Swapping side chains on a nanobody against a PqqD family protein

The target is a PqqD family protein from Nitrososphaera viennensis, and the binder is a nanobody.

Target sequence: MTSSDDTAVFVMNPKVVCRRENDQSFTVYNPSTDMITKISPLSKLVLDMLDGSNSVGDVHFAVSEMYGEFSAEGGRQVFLDFLQKLVDRGIIIEQREGGEKKQEEKKKEGKEEVVASQ

Starting nanobody: QVQLVESGGGLVQAGGSLRLSCAASGILLYIALMGWYRQAPGKERELVAGIIVKGGTTYYADSVKGRFTISRDNAKNTVYLQMNSLKPEDTAVYYCAAIRLGERRTRYWGQGTQVTVSS

In silico complex, binder last:
């Protein structure tokens, strides 16, 4: 993942199952790969922010004040490498590049933002 | 455009409890995270606890896990920090923070509230 990915948007893979193991760890299971990944509270925080409404740059900005490793020199690349590991394990998936919105063919005439957040 | 006002600090004996409040006002639409930081004299500011506005996921520094609880009242735009089993090393100025995402990413800080834990 490169510095040009700042506008990219990711979401948690809807097939992935995340379970809290204790206050300090979570487990993510990807049934498509049969892989189990243990993740930290930081990783869970990042996953919760990757909900389709925040770009990579947004999430990096948000967590940099919380975690010094992401705010130090080179910290953006450390953050991007972390995201790439999640991509490689199928835990997060990129939404369409280019910001295409043609997929929403219904409610075009309504003009009301459909905020069926989920 | 966003103002944060902390309250609830004070002097307390070791083992005691305090509850901090942070009232947020202004244009809050794009605030994605809120949290508490603290800074003791001669030390760097450190994160204590954070909460994601959407969904309510919380995070705690290891030094406060099990003793501090962050919560948010969406209706009042207020974030709380319940601090139990306080120790002298918890003595610091506590700052509320809010993180705005989107077009103009911004970090907002309150002016801080002093917490002093006597032994």
């Amino acid at each position: 993942m490169t510095s040009s990915d700042d506008t990219a948007v990711f979401v948690m893979n809807p097939k992935v199952v995340c379970r809290r193991e204790n206050d300090q760890s979570f487990t993510v299971y990807n049934p498509s790969t049969d892989m189990i990944t243990k993740i930290s509270p930081l990783s869970k925080l990042v996953l919760d922010m990757l909900d389709g409404s925040n770009s990579v740059g947004d999430v990096h900005f948000a967590v940099s004040e919380m975690y010094g490793e992401f705010s130090a020199e080179g910290g953006r690349q450390v953050f991007l490498d972390f995201l790439q590991k999640l991509v490689d394990r199928g835990i997060i998936i990129e939404q369409r590049e280019g910001g295409e919105k043609k997929q929403e063919e219904k409610k075009k005439e309504g003009k009301e933002e459909v905020v069926a957040s989920q | 455009q966003v103002q944060l006002v902390e309250s609830g600090g004070g002097l307390v004996q070791a083992g005691g409890s305090l509850r901090l409040s942070c009232a947020a006002s202004g244009i809050l639409l794009y605030i994605a995270l809120m949290g508490w930081y603290r800074q003791a004299p001669g030390k760097e500011r450190e994160l204590v606890a954070g909460i994601i506005v959407k969904g309510g996921t919380t995070y705690y520094a290891d030094s406060v896990k099990g003793r501090f609880t962050i919560s948010r009242d969406n209706a009042k735009n207020t974030v709380y920090l319940q601090m139990n089993s306080l120790k002298p090393e918890d003595t610091a100025v506590y700052y509320c923070a809010a993180i705005r995402l989107g077009e103009r990413r911004t970090r907002y800080w309150g002016q801080g509230t002093q917490v002093t834990v006597s032994s």

The site on the target is mostly helical, spanning Pro41 to Met49 and Gly57 to Met66, with loop residues such as Asp51 and Ser55 between. It mixes hydrophobic side chains (Leu45, Met49, Phe61, Met66) with acidic ones (Asp48, Asp58, Glu65).

No binding was measured; every structure and outcome here is a computed prediction. Each trial makes one or more swaps in the incumbent, the best nanobody so far, and is judged against it. Numbering is sequential along each chain, with no antibody scheme.

Trial 1. Arginine 105 to tyrosine: a far worse binder, by prediction. The nanobody's Arg105, in CDR3, forms a salt bridge with the target's Asp58, hydrogen bonds to Ser55 and rests against Gly57 and Phe61. With tyrosine, no reliable complex emerges. A neutral ring cannot supply that salt bridge, which may explain the loss.

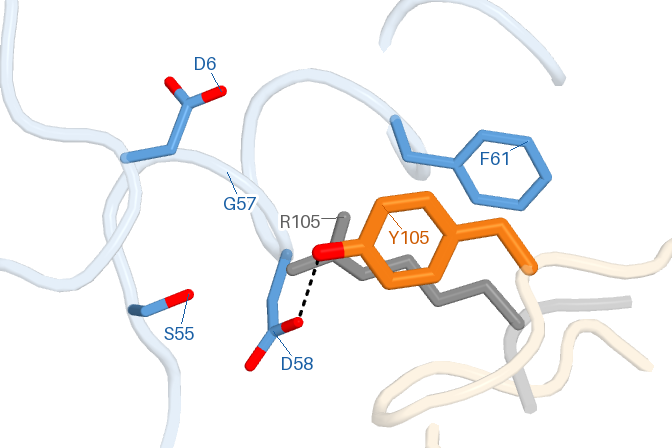
Arginine 105 to tyrosine near the target's Ser55, Asp58 and Phe61, with the old side chain gray, the new one orange and target residues blue. Dashes in these pictures mark polar contacts in a single prediction; the text follows the consensus of the predictions, so the two can differ.

Trial 2. If the binder is given arginine 105 to lysine and arginine 107 to methionine, it is predicted to bind the target no differently. Lys105 gives up the hydrogen bond to the target's Ser55 but keeps the Asp58 salt bridge. Met107, also in CDR3, still touches Glu65 but loses arginine's salt bridge to it and the contacts with Phe61. Charge appears to matter more at 105 than at 107. The incumbent stays.

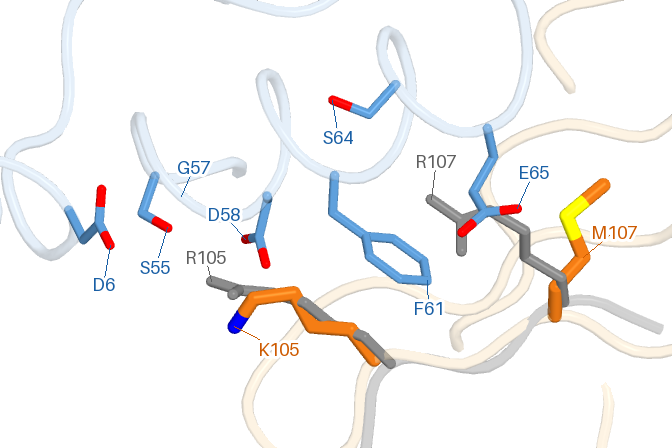
Arginine 105 to lysine and arginine 107 to methionine, with the target's Asp58, Phe61 and Glu65.

Trial 3. The interface after swapping arginine 105 to valine is plausibly far less stable. The nanobody finds no dependable placement. Short and uncharged, valine seems unable to replace a long cation reaching for the target's Asp58.

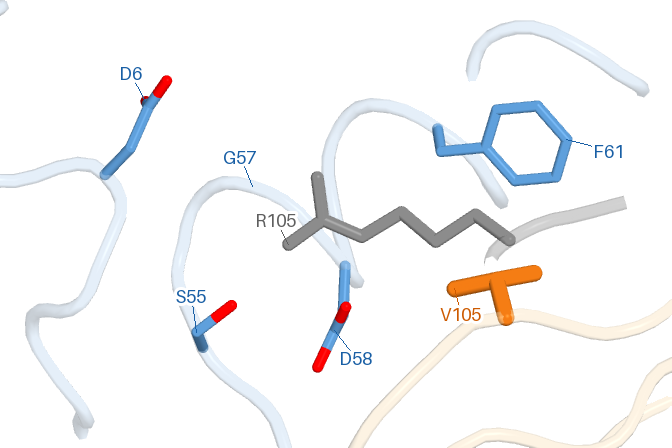
Arginine 105 to valine, with the target's Ser55, Asp58 and Phe61.

Trial 4. Swapping arginine 100 to lysine, leucine 101 to isoleucine and arginine 105 to isoleucine greatly weakens predicted binding. In the incumbent's CDR3, Arg100 only grazes the target's Phe61, while Leu101 lies against Asp58 and Ala62. The variant has no trustworthy pose. Losing the charge at 105 could suffice, though the other swaps may contribute.

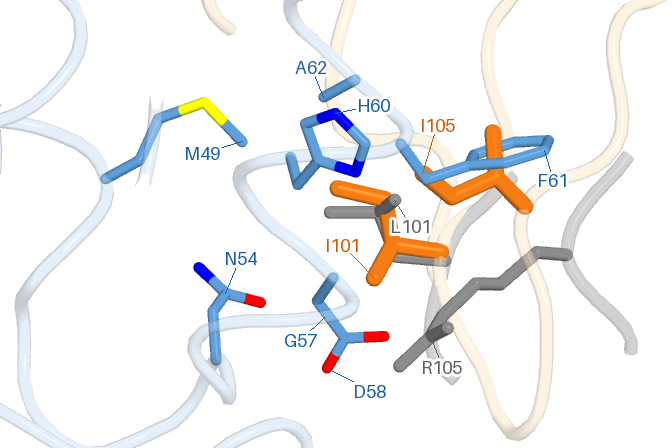
Arginine 105 to isoleucine and leucine 101 to isoleucine, laid onto the incumbent's pose near the target's Asp58, Phe61 and Ala62.

Trial 5. Introduced together, threonine 57 to isoleucine and arginine 105 to leucine are a large predicted setback for binding. Thr57, in CDR2, hydrogen bonds to the target's Asp48, and isoleucine has no hydroxyl to do so. Leucine likewise cannot pair with Asp58. No convincing complex forms, and the blame cannot be divided. The starting nanobody remains the incumbent.

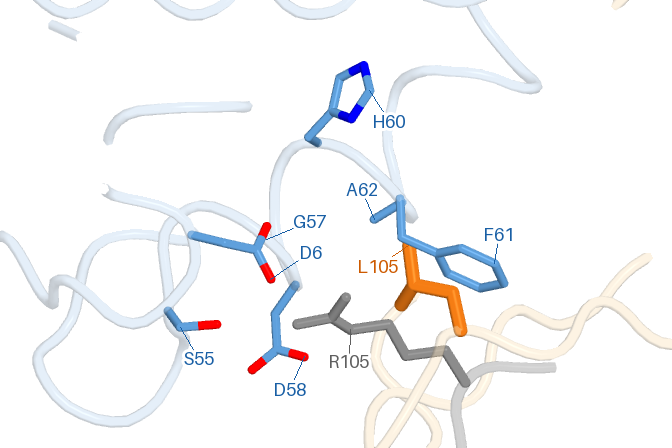
Arginine 105 to leucine, laid onto the incumbent's pose near the target's Ser55, Asp58 and Phe61.

Trial 6. Glycine 55 to alanine with threonine 106 to tyrosine: a better binder, as modelled. In CDR2, Gly55 has no lasting contact, whereas alanine's methyl group reaches the target's Asp48, as Ile52 now does too. Position 106, in CDR3, only brushes Phe61 with either side chain. Elsewhere, the nanobody's Arg107 gains a hydrogen bond to the Glu65 backbone, and some packing on Ala62, Glu65 and Met66 is lost. Both swaps enter the incumbent, their separate effects unresolved by this trial.

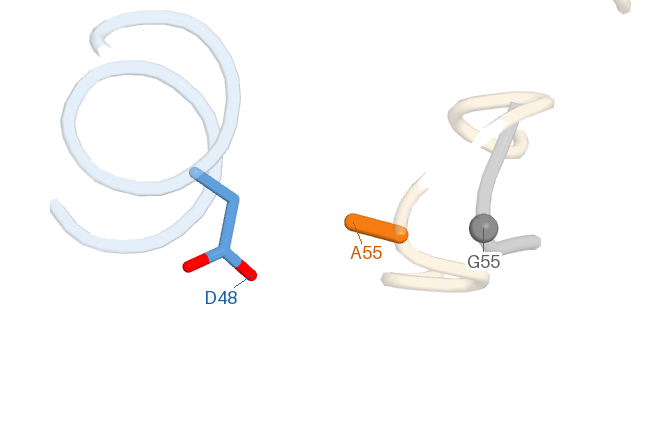
Glycine 55 to alanine, beside the target's Asp48.

Trial 7. If the binder is given isoleucine 52 to leucine, it is expected to bind the target better. Either CDR2 side chain sits against the target's Leu45, Asp48 and Met49, and the nanobody's Leu33 even loses its contact with Met49, so the contacts alone do not explain the gain. Leucine branches farther from the backbone and may fit this largely hydrophobic patch more comfortably. Leu52 is carried forward.

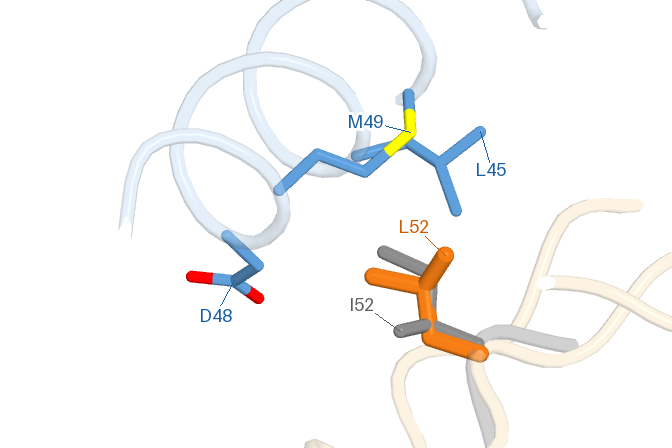
Isoleucine 52 to leucine, with the target's Leu45, Asp48 and Met49.

Trial 8. The interface after swapping leucine 33 to valine is plausibly as stable as before. In this incumbent, Leu33 of CDR1 only skims the target's Leu45 and Met66, and valine skims Met49, Ala62 and Met66. Exchanging one light hydrophobic touch for another apparently matters little. Leu33 stays.

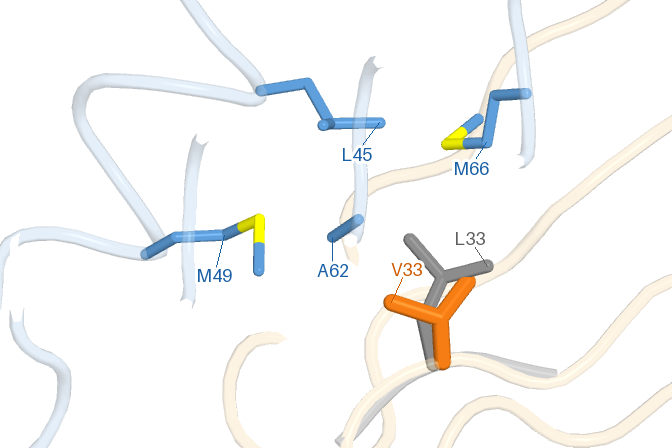
Leucine 33 to valine, with the target's Leu45, Met49, Ala62 and Met66.

Trial 9. Swapping tyrosine 106 to threonine leaves predicted binding essentially unchanged. Both side chains make only glancing contact with the target's Phe61. Since this undoes half of trial 6 at no clear cost, the nanobody's Ala55 is the likelier source of that gain. The incumbent keeps Tyr106.

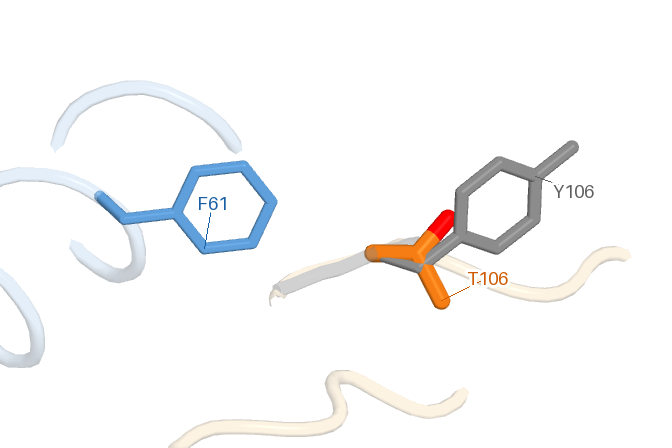
Tyrosine 106 to threonine, near the target's Phe61.

Trial 10. Introduced into this binder, leucine 52 to phenylalanine is an expected setback for binding. The ring meets the target's Leu45, Asp48 and Met49, just as leucine does. With isoleucine also trailing leucine, shape seems to count for more than hydrophobic bulk here. Leu52 is retained.

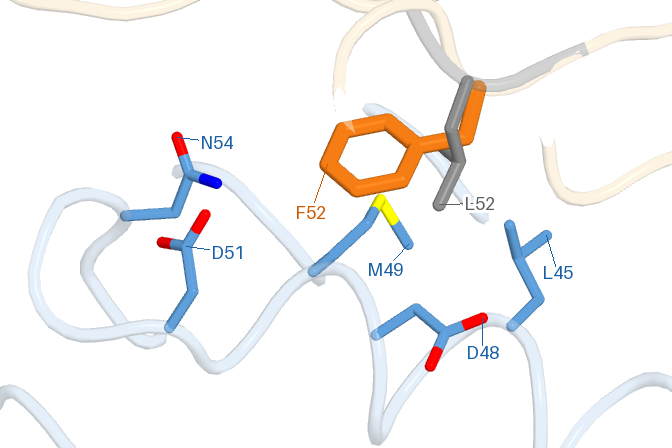
Leucine 52 to phenylalanine, with the target's Leu45, Asp48 and Met49.

Trial 11. Leucine 101 to glutamine: a far worse predicted binder. The incumbent's Leu101 leans on the target's Asp58, but with glutamine the complex is no longer placed with confidence. That modest contact hardly accounts for so large a loss. Perhaps leucine also helps set the shape of CDR3.

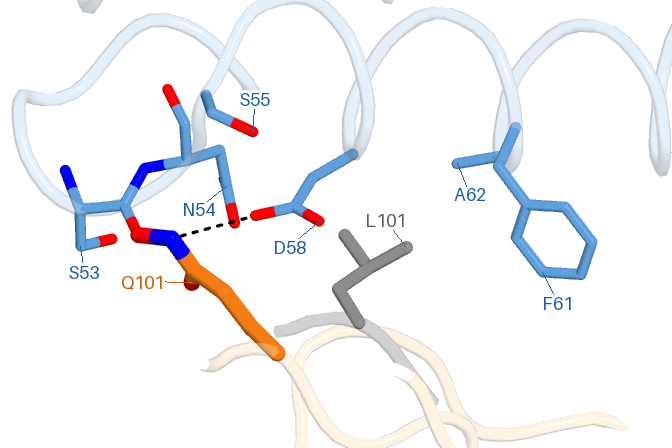
Leucine 101 to glutamine, with the target's Asn54, Asp58 and Ala62.

Trial 12. If the binder is given isoleucine 99 to glutamine, leucine 101 to valine and glycine 102 to arginine, it is predicted to bind far worse. The nanobody shifts on the target. Gln99 keeps isoleucine's contact with the target's Ala62 but loses Phe61 and Glu65. Val101 adds Met49, Asn54 and Val59, and the backbone hydrogen bond from position 102 moves from Asp58 to Asn54. The nanobody's Lys54 also loses its salt bridge to Asp51. New contacts apparently fail to repay those lost, and no single CDR3 swap can be blamed.

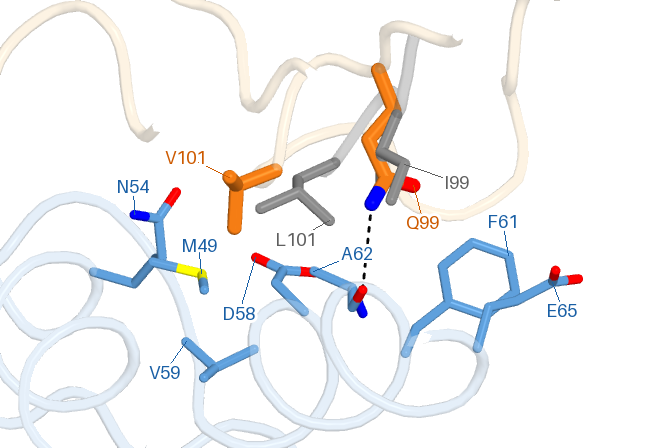
Leucine 101 to valine and isoleucine 99 to glutamine, with the target's Met49, Asp58, Phe61 and Ala62.

Trial 13. The interface after swapping valine 53 to threonine is plausibly just as stable. Neither side chain at this CDR2 position stays in touch with the target, so replacing a methyl with a hydroxyl has little to act on. Val53 remains.

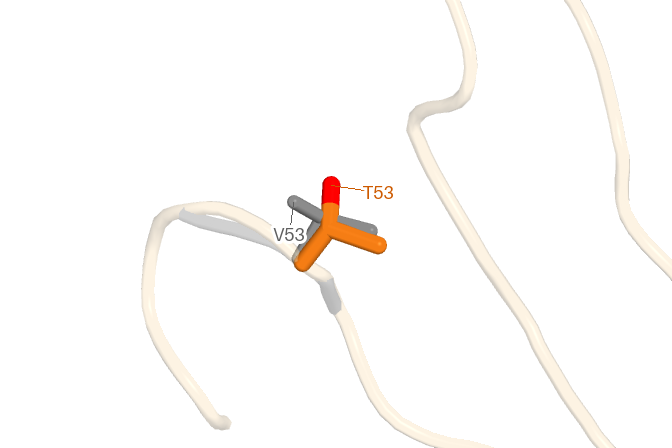
Valine 53 to threonine, with no target residue near enough to draw.

Trial 14. Swapping lysine 54 to serine, threonine 57 to arginine and glycine 102 to serine sharply weakens computed binding. In the incumbent, Lys54 pairs with the target's Asp51 and hydrogen bonds to Ser53, Thr57 hydrogen bonds to Asp48, and the Gly102 backbone to Asp58. The variant yields no credible pose. Serine cannot make the salt bridge and arginine may be too bulky at 57, but any of the swaps could be responsible.

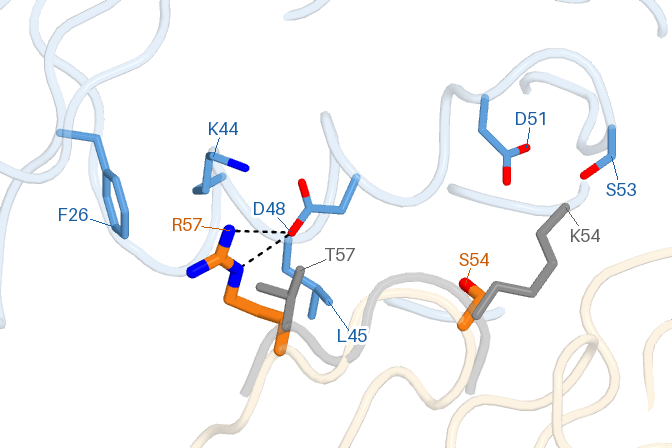
Threonine 57 to arginine and lysine 54 to serine, with the target's Leu45, Asp48, Asp51 and Ser53.

Trial 15. Introduced alone, leucine 101 to tyrosine is a large setback for predicted binding. Tyrosine keeps the contact with the target's Asp58 and adds Asn54 and Ala62, so touching more does not ensure a better fit. Taken with glutamine, this suggests a need for leucine's particular size and nonpolar character. The design from trial 7 is still the incumbent.

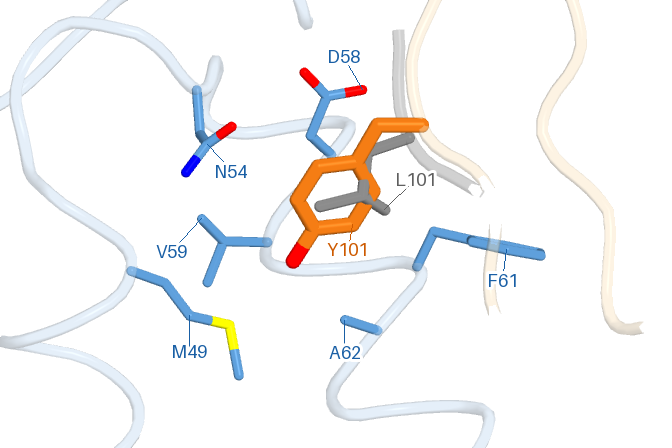
Leucine 101 to tyrosine, with the target's Asn54, Asp58 and Ala62.

Trial 16. Alanine 32 to glycine, tyrosine 59 to valine and arginine 107 to lysine: a better binder, by prediction. In CDR2, Tyr59 contacts the target's Pro41, Leu42 and Met66 and hydrogen bonds to Tyr67, while the smaller valine settles on Pro41 and Leu45. Lys107 preserves arginine's interactions with Glu65. Position 32, in CDR1, has no regular contact either way, but its neighbor Leu33 now packs against the target's Met49 and Ala62. The nanobody may seat more snugly, though credit cannot be assigned. All three swaps join the incumbent.

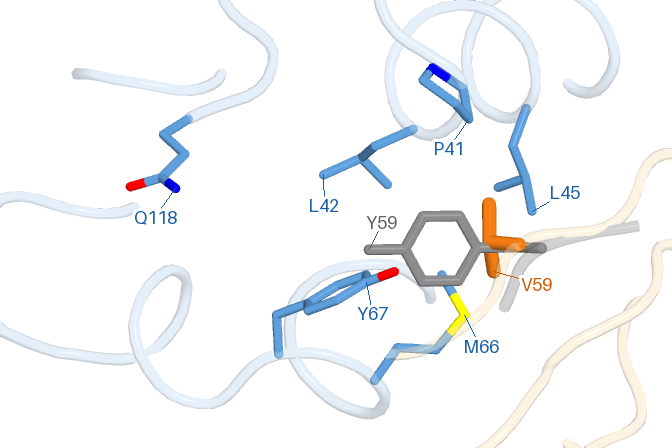
Tyrosine 59 to valine, with the target's Pro41, Leu42, Leu45 and Tyr67.

Trial 17. If the binder is given glycine 32 to alanine, valine 59 to tyrosine and glycine 102 to arginine, it is predicted to bind worse. Ala32 remains out of contact, and the restored Tyr59 only grazes the target's Pro41 and Leu45, where valine packs. Arg102 reaches Ser53 and Asn54 but forfeits the backbone hydrogen bond to Asp58. The nanobody's Leu52 also loses Leu45, and Arg105 loses Ser55. Because Arg102 accompanies the reversals, their cost is not isolated. The incumbent holds.

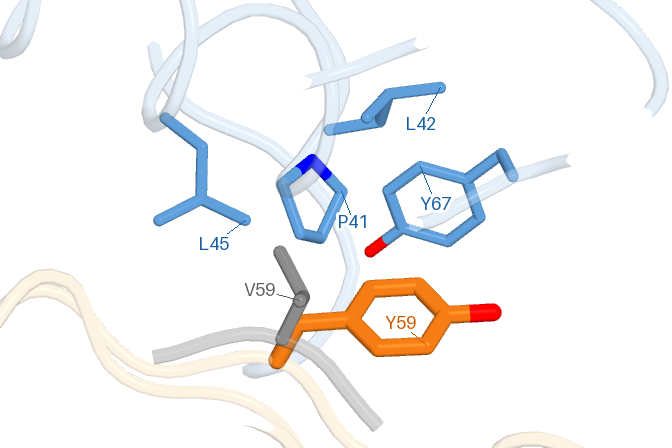
Valine 59 to tyrosine, with the target's Pro41, Leu42, Leu45 and Tyr67.

Trial 18. The interface after swapping lysine 107 to arginine is plausibly as stable as before. Each forms a salt bridge with the target's Glu65 and a hydrogen bond to its backbone. The gain in trial 16 therefore probably comes from position 32, position 59 or both. Lys107 stays.

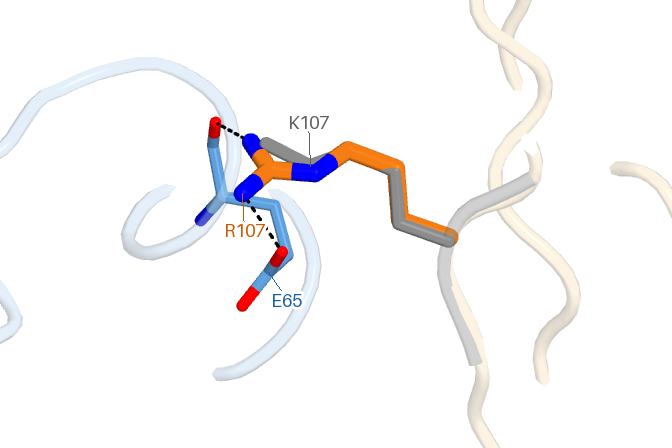
Lysine 107 to arginine, beside the target's Glu65.

The best design overall comes from trial 16. It differs from the start by Gly32, Leu52, Ala55, Val59, Tyr106 and Lys107, has a confidently modelled interface, and is predicted to bind far better.

Final nanobody: QVQLVESGGGLVQAGGSLRLSCAASGILLYIGLMGWYRQAPGKERELVAGILVKAGTTVYADSVKGRFTISRDNAKNTVYLQMNSLKPEDTAVYYCAAIRLGERRYKYWGQGTQVTVSS

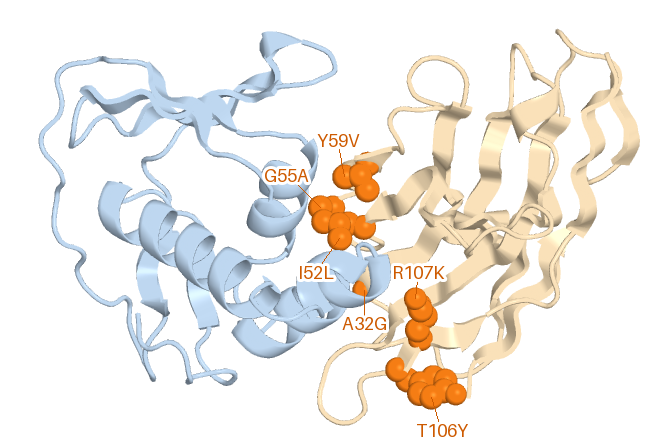
The whole final complex, with the target pale blue, the nanobody pale orange and the side chains that differ from the start as orange spheres.

Against this target, the predictions favor a long, positive side chain at nanobody position 105, facing the target's Asp58, and leucine at 101. They favor leucine at 52 over isoleucine or phenylalanine on the Leu45 and Met49 patch, and probably alanine at 55 beside Asp48. Val59 against Pro41 and Leu45 belongs to the preferred combination, along with Gly32, though neither is tested alone.

The modelled interface also rests on the nanobody's Lys54 pairing with Asp51, Thr57 hydrogen bonding to Asp48, Ile99 covering Phe61 and Ala62, and the Gly102 backbone bonding to Asp58. These change only in combinations, all predicted to bind worse, so keeping them is the cautious choice. Position 107 accepts lysine or arginine at Glu65, and 33, 53 and 106 tolerate the swaps tried. Above all, the predictions argue against an uncharged residue at 105, glutamine or tyrosine at 101, and an aromatic ring at 52.